Designing a nanobody against a YueH-like protein

A binding site that mixes greasy side chains with charged and polar ones poses a double problem: a binder has to cover the former without stranding the latter away from water. The bacterial YueH-like family protein offered such a site, spread over strands, loops and helices.

Target sequence: MKIKQLCHNSLRMNVYFYQNVDKEVMMIAIPDIYWSVELPIEMSKDEIHEELLMQFFNFYTENEADALARDICELIATN

Starting nanobody (VHH) sequence: QVQLQESGGGLVQPGGSLRLSCAASGTGDLGDNLGWYRQAPGKERELVASILWGDDPGYAESVEGRFTISRDNVKNTLYLQMNSLKPEDTAMYYCRDFLENSWGQGTQVTVSS

Predicted starting complex, target first:
């Protein structure tokens, strides 16, 4: 399990990353906005971005959703 | 454009140990999300160990406590240390870079007396 931080609209948020190898999934959770998703571990960076964008459209404008999705994807591939 | 090549497989007795290597070559480095899969004859390929987000290891229940996944960024290599091997660990083992969707060609592990 990893906890990383991002800043979105001046709000500093914890982003939680879990993996479940037997189920071949990862989980991304942001408690500060009451949101989480379970995704296949096998997803590529582009597939993850598209799925996050699609989920955030339910809560945000397109520009905000895209910015948040990009920020999370940077956390996934940092280093 | 990372290319992956596994090595270190072989024939070993039950209770033995092997260390698998997955070397990255070409113009790219190993990414932050990596895994080892295995496929036994007549079975579906299954994920047995992974490192996600650069340094978070995870294991299938069937190998936890016996297998250890690790990486060496200087050598650009992913490892799988397999201890206390059982006949049911017999399979072709593959490494995968998830974010690049890259696979190695596999290395055979056979656990037999």

Residues are numbered sequentially along each chain, not by an antibody scheme. Structures and outcomes alike came from computation, with interfaces scored rather than tested by experiment. Each trial changed the template, meaning the best binder so far, and was compared with it.

1. G58Q replaced Gly58 in the binder's CDR2, which only grazed target Gln19 and Val21. The design scored far below the template. No reliable bound arrangement emerged, so any explanation is tentative, but there may have been little room for a long side chain.

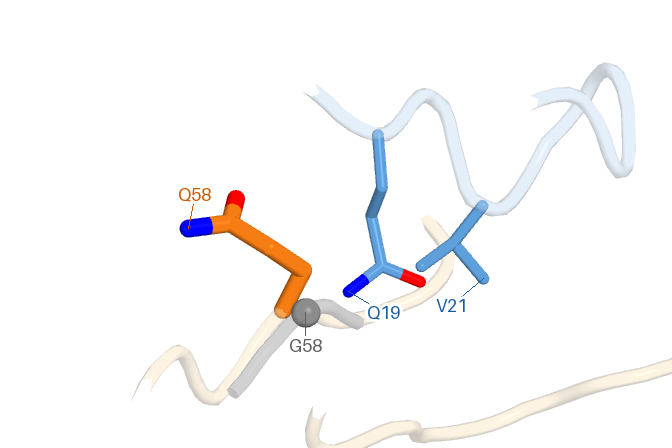
G58Q beside target Gln19 and Val21, with the old side chain gray, the new one orange and target residues blue. The close-ups each come from a single predicted structure, whose polar contacts are dashed; the text follows the consensus of the predictions, so the two can differ.

2. D56N altered CDR2 Asp56, which lay against target Met1 and Lys2, hydrogen-bonded to the Met1 backbone, and bonded to Gln19 through both side chain and backbone. The score fell far below the template's. Asn56 kept only its backbone bond to Gln19. The two residues are nearly the same size, so the carboxylate's charge and hydrogen-bond acceptors were probably what mattered.

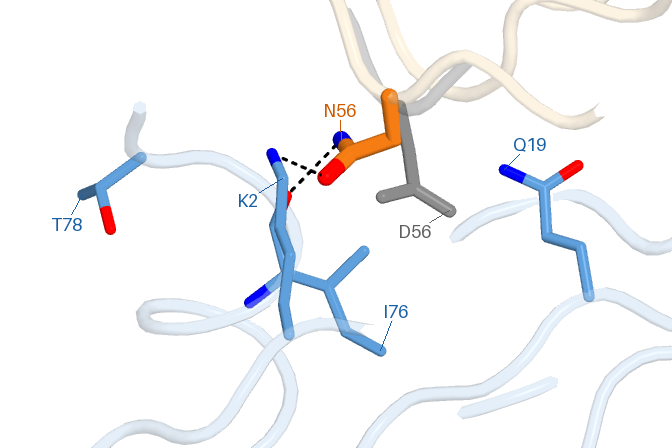
D56N, with the old binder laid onto the new pose, near target Lys2 and Gln19.

3. G58E put an acid in place of the glycine skirting target Gln19 and Val21. This scored below the template. Glu58 rested against Gln19, a contact that apparently did not repay the added bulk or the loss of glycine's backbone freedom.

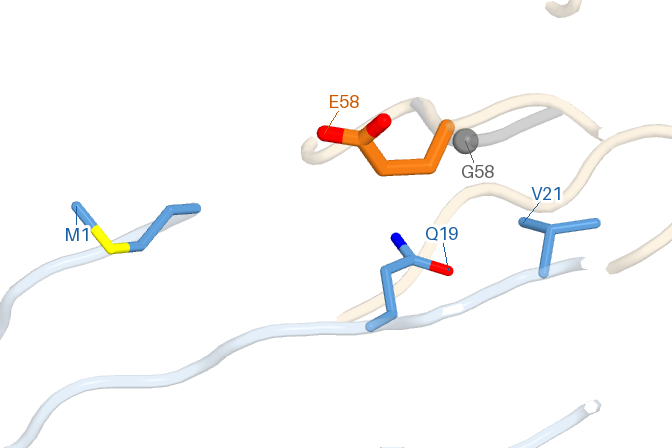
G58E with target Met1, Gln19 and Val21.

4. S50N+W53L changed two CDR2 residues. Ser50 hydrogen-bonded to target Gln19, while Trp53 covered Lys2, Phe17, Tyr18, Gln19, Met26 and Ile76. The pair came in below the template. Asn50 kept the bond, but Leu53 reached only Lys2, Phe17 and Ile76, and binder Asp56 lost a bond to Gln19. Losing the broad ring was a plausible cause, though neither change was tested alone.

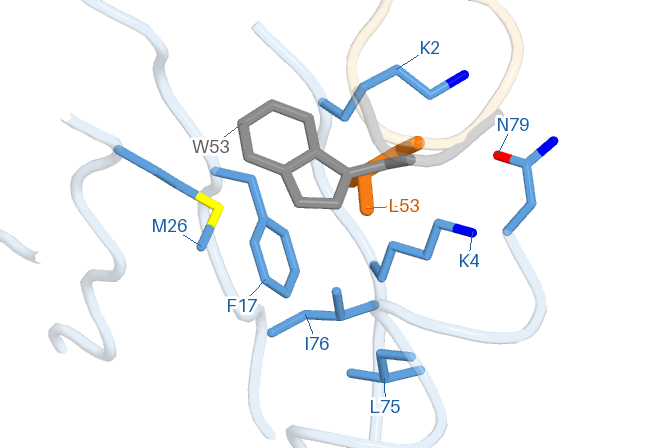
W53L among target Lys2, Phe17, Met26 and Ile76.

5. D32Q+G58F replaced CDR1 Asp32, which lay against target Ala77, and Gly58, at the edge of Gln19 and Val21. The result scored below the template. Gln32 moved to Thr78 and Asn79. Phe58 settled on Val21 and Glu24, and the binder's framework Leu47 lost its hold on both. The ring may have displaced a useful contact, an exchange that new bonds to target Glu42 did not offset.

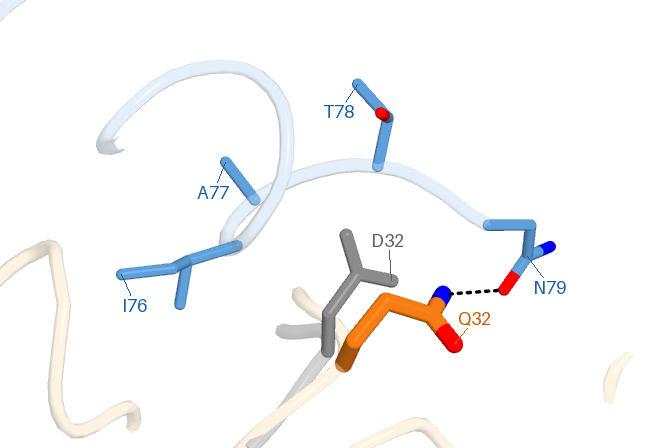
D32Q beside target Ala77, Thr78 and Asn79.

6. F98K exchanged CDR3 Phe98, which sat on target Ile41 and Glu42, for lysine. It scored below the template. Lys98 hardly reached Ile41 and formed no salt bridge with Glu42. This spot seemed to need nonpolar cover more than a complementary charge.

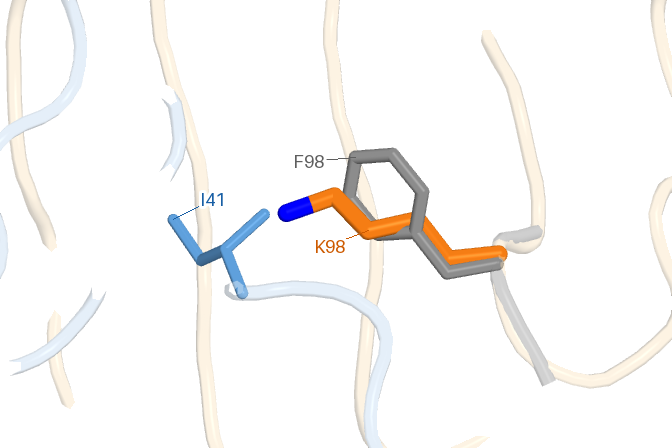
F98K near target Ile41, with the old binder laid onto the new pose.

7. G58M offered a flexible, nonpolar side chain where glycine brushed target Gln19 and Val21. The design landed far below the template, with no dependable model of the complex. Since polar and nonpolar replacements had both fared poorly, size looked a likelier obstacle than polarity.

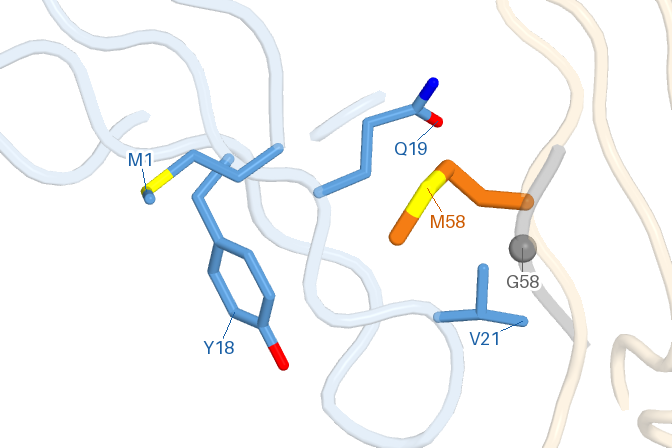
G58M with target Tyr18, Gln19 and Val21.

8. L99Q replaced CDR3 Leu99, which touched target Lys45 and Ile76. The score was about level with the template's, and the change was not kept. Gln99 merely skimmed Ser44, suggesting that leucine's contacts contributed little in this template.

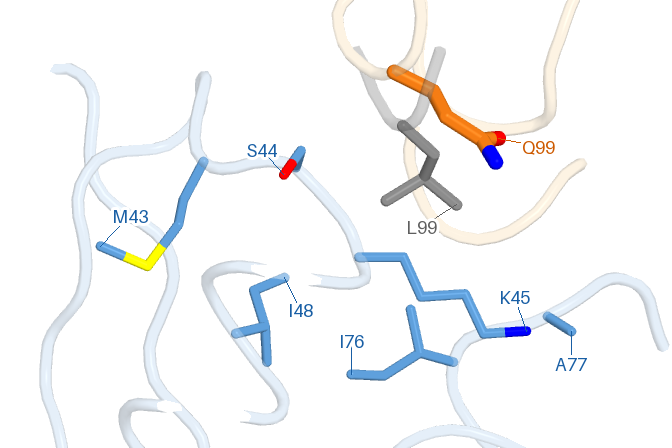
L99Q near target Ser44, Lys45 and Ile76.

9. D32Y put an aromatic ring in place of the aspartate against target Ala77. It scored above the template and was carried forward. Tyr32 spread across Ala77, Thr78 and Asn79 at the end of the target chain. Wider coverage may have helped, as may removing a charge that had no partner.

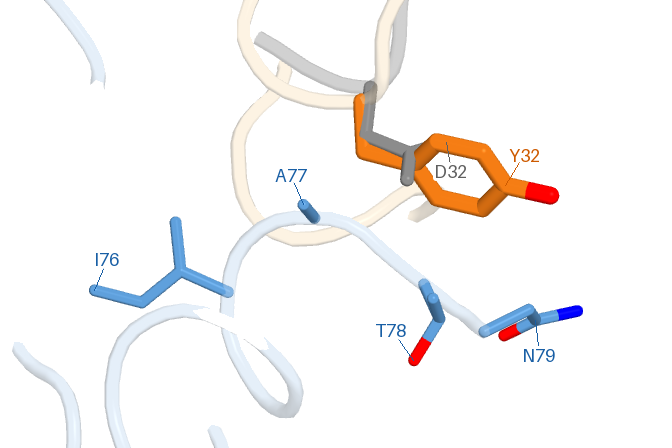
D32Y against target Ala77, Thr78 and Asn79.

10. Y32S+F98I replaced that tyrosine, lying along target Ala77 to Asn79, and the phenylalanine on Ile41 and Glu42. Together they scored above the template, and both were carried forward. Ser32 still touched Ala77, hydrogen-bonded to the Ile76 backbone and bonded through its own backbone to Asn79. Ile98 kept phenylalanine's partners, and binder Arg96 gained a bond to the Glu42 backbone. Closer polar pairing with preserved nonpolar cover could explain the gain, but the credit could not be divided.

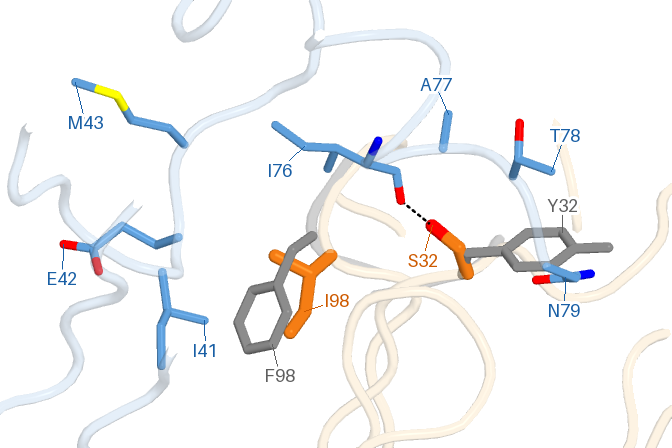
Y32S+F98I with target Ile41, Glu42, Ile76, Ala77 and Asn79.

11. L52Y+D56G altered CDR2 Leu52, which rested on target Gln19 and Ile41, and Asp56, bonded to Met1 and Gln19. This combination dropped far below the template. Tyr52 kept leucine's partners, but Gly56 made no lasting contact. Given trial 2, losing the aspartate was the likely cause, although tyrosine may have added to the cost.

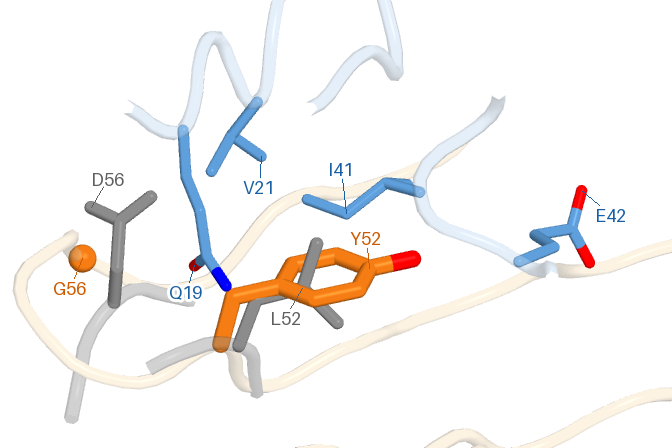
L52Y+D56G near target Gln19 and Ile41, with the old binder laid onto the new pose.

12. G31A+N33I changed two CDR1 residues that only brushed the target, Gly31 at Asn79 and Asn33 at Ile76. The design scored about the same as the template, which stayed in place. Ala31 remained peripheral, Ile33 reached Met26 and Ile41, and binder Trp53 gained contacts. However, binder Leu47 and Leu52 both left Ile41, so contact seemed to have been largely redistributed.

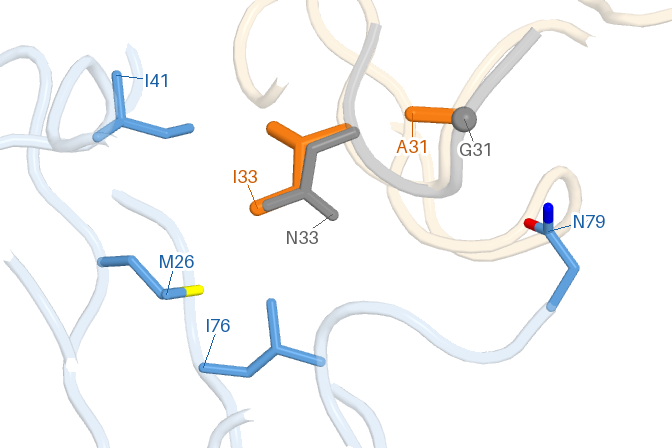
G31A+N33I with target Met26, Ile41, Ile76 and Asn79.

13. S32R+L99V replaced Ser32, bonded to target Ile76 and Asn79, and Leu99, which in this template lay on Ile76 and Ala77. The score roughly matched the template's, and neither change was kept. Arg32 bonded to the backbone from Ile76 to Thr78 and also to Asn79, while Val99 shifted to Ser44. Arginine's many hydrogen-bond donors appeared to suit this stretch, though gains and losses may have cancelled.

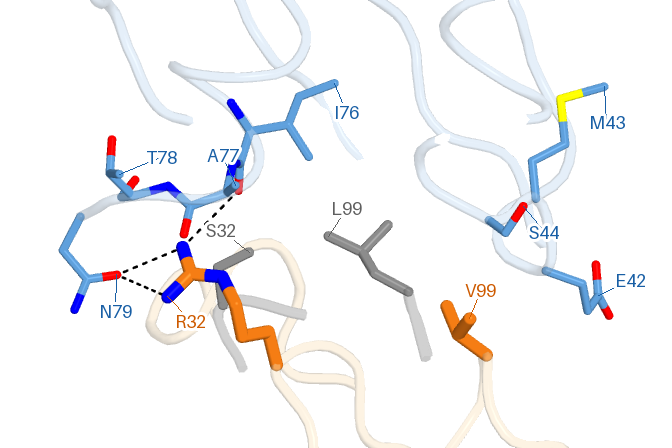
S32R+L99V with target Ser44 and the stretch from Ile76 to Asn79.

14. W53F+G58S altered the tryptophan spanning target Phe17, Met26, Ile76 and their neighbours, and the glycine bordering Gln19 and Val21. The pair scored on a par with the template and was set aside. Phe53 gave up Tyr18 and Gln19 but retained Lys2, Phe17, Met26, Ile76 and a backbone bond to Lys4. Ser58 touched Gln19. A smaller aromatic ring apparently sufficed, and serine was perhaps small enough to fit.

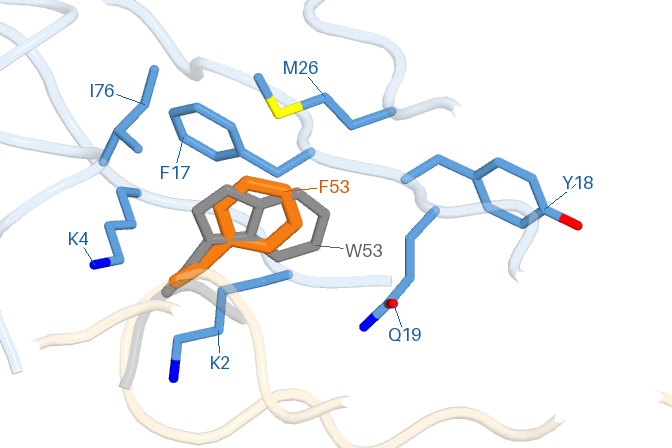
W53F among target Lys2, Lys4, Phe17, Met26 and Ile76.

15. L99S shortened the leucine on target Ile76 and Ala77. It scored below the template. Ser99 had no stable contact, and binder Ser32 lost its hold on Ile76, Ala77 and Asn79. Glutamine and valine had also let go of Ile76 without a net penalty, so the disturbance of CDR1 may have been the real cost.

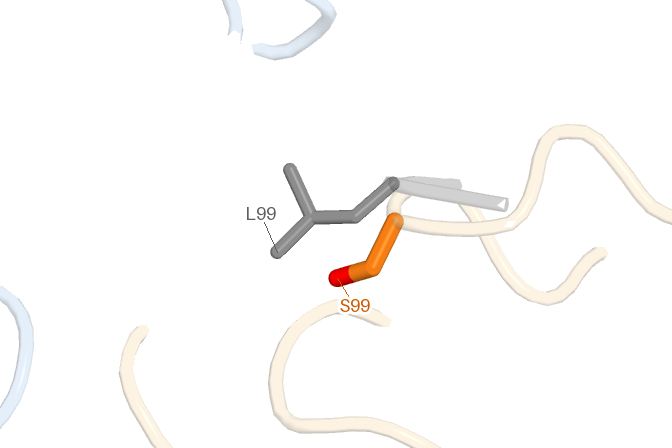
L99S, with the old binder laid onto the new pose and no target residue close enough to draw.

16. P57D replaced CDR2 Pro57, which was only just in touch with target Gln19. The score was essentially unchanged, and proline stayed. Asp57 was equally marginal, suggesting that neither the ring nor the charge mattered much here.

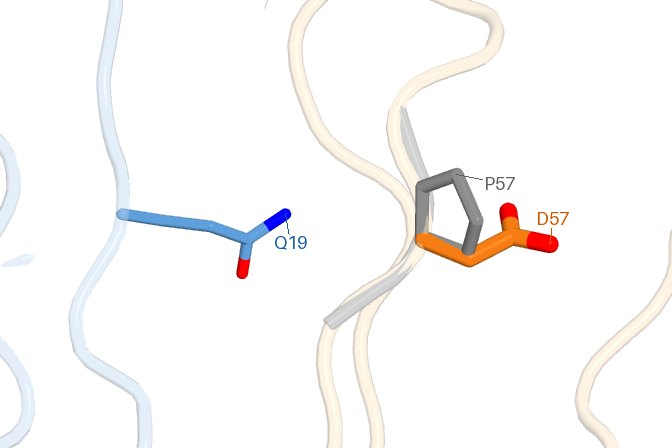
P57D near target Gln19.

17. G31S+L52P changed Gly31, on the fringe of target Asn79, and Leu52, on Gln19 and Ile41. The design finished far below the template. Ser31 made no persistent contact, and Pro52 reached only Gln19. Binder Asp55 lost its salt bridge to Lys2, and Asp56 lost a bond to Gln19. Proline may have distorted CDR2, though its effect was not isolated.

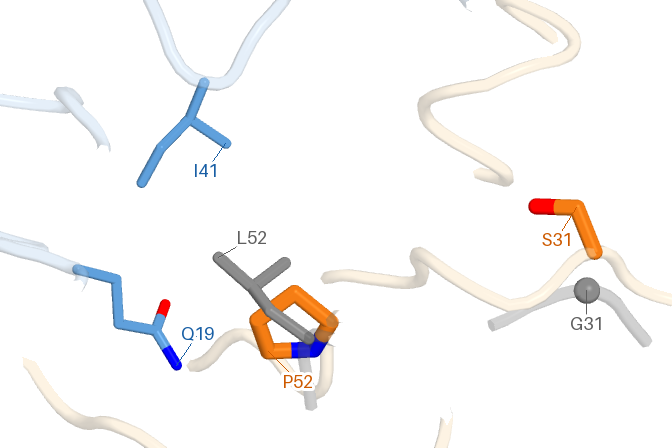
G31S+L52P with target Gln19 and Ile41.

18. S32K put lysine in place of the serine that touched target Ala77 and bonded to Ile76 and Asn79. Its score was far below the template's. Lys32 lay along Ala77 to Asn79 without those bonds, and binder Arg96 lost its bond to the Glu42 backbone. Tyrosine had done well with similar packing, and arginine had been tolerated in a pair, so the trouble was perhaps a charge left without hydrogen bonds.

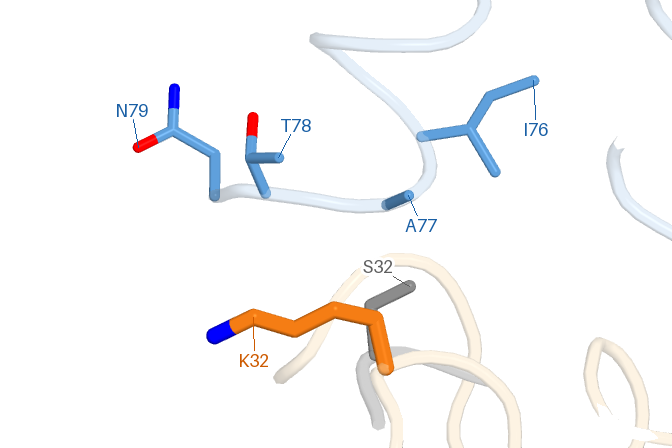
S32K along target Ile76 to Asn79.

19. G58Q was tried again on the updated template, where glycine still grazed target Gln19 and Val21. It scored below the template. Gln58 leaned on Gln19, while binder Asp56 lost both its packing and its bond to Met1. The long side chain seemed to unsettle a more valuable neighbour.

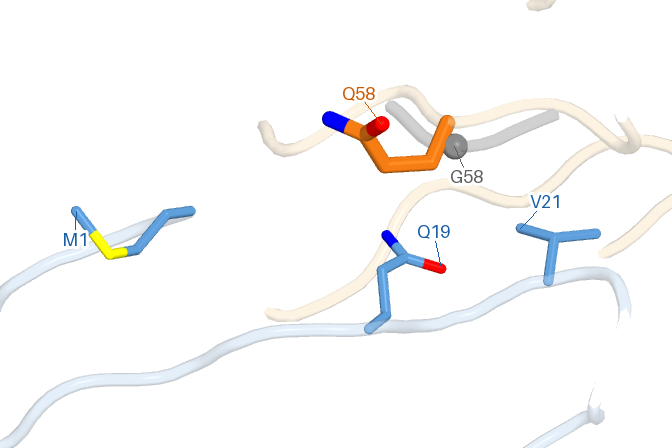
G58Q in the updated template, with target Met1, Gln19 and Val21.

The best design overall came from trial 10 and differed from the start by D32S+F98I. It scored far above the starting nanobody, and its interface was predicted with confidence.

Final sequence: QVQLQESGGGLVQPGGSLRLSCAASGTGDLGSNLGWYRQAPGKERELVASILWGDDPGYAESVEGRFTISRDNVKNTLYLQMNSLKPEDTAMYYCRDILENSWGQGTQVTVSS

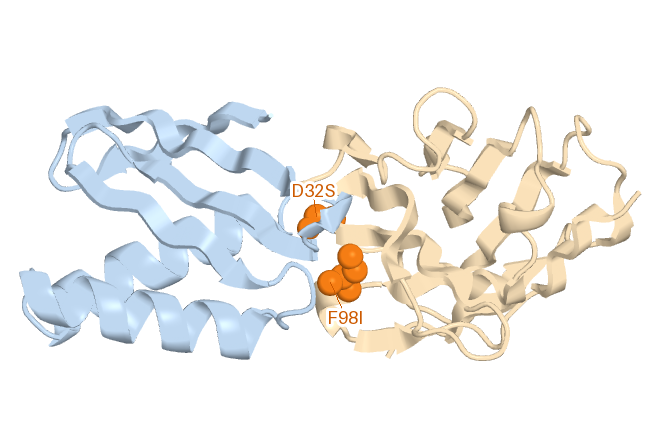
The final complex, with the target pale blue, the binder pale orange and the side chains that differ from the start as orange spheres.

The predictions favored an interface built around CDR2. This meant an aromatic ring at binder position 53 over target Phe17, Met26 and Ile76, and aspartate at 56 bonded to Met1 and Gln19. Binder Ser50 and Leu52 also held Gln19, Asp55 paired with Lys2, and framework Leu47 covered Val21, Glu24 and Ile41, although none of these was changed alone.

On the flanks, the models favored a nonpolar residue at binder position 98 over target Ile41, and an uncharged one at 32 against Ile76 to Asn79, with serine in the best combination. Positions 57 and 99 were more forgiving. The predictions argued against side chains larger than serine at 58, loss of the carboxylate at 56, lysine at 32 or 98, serine at 99 and, less certainly, proline at 52.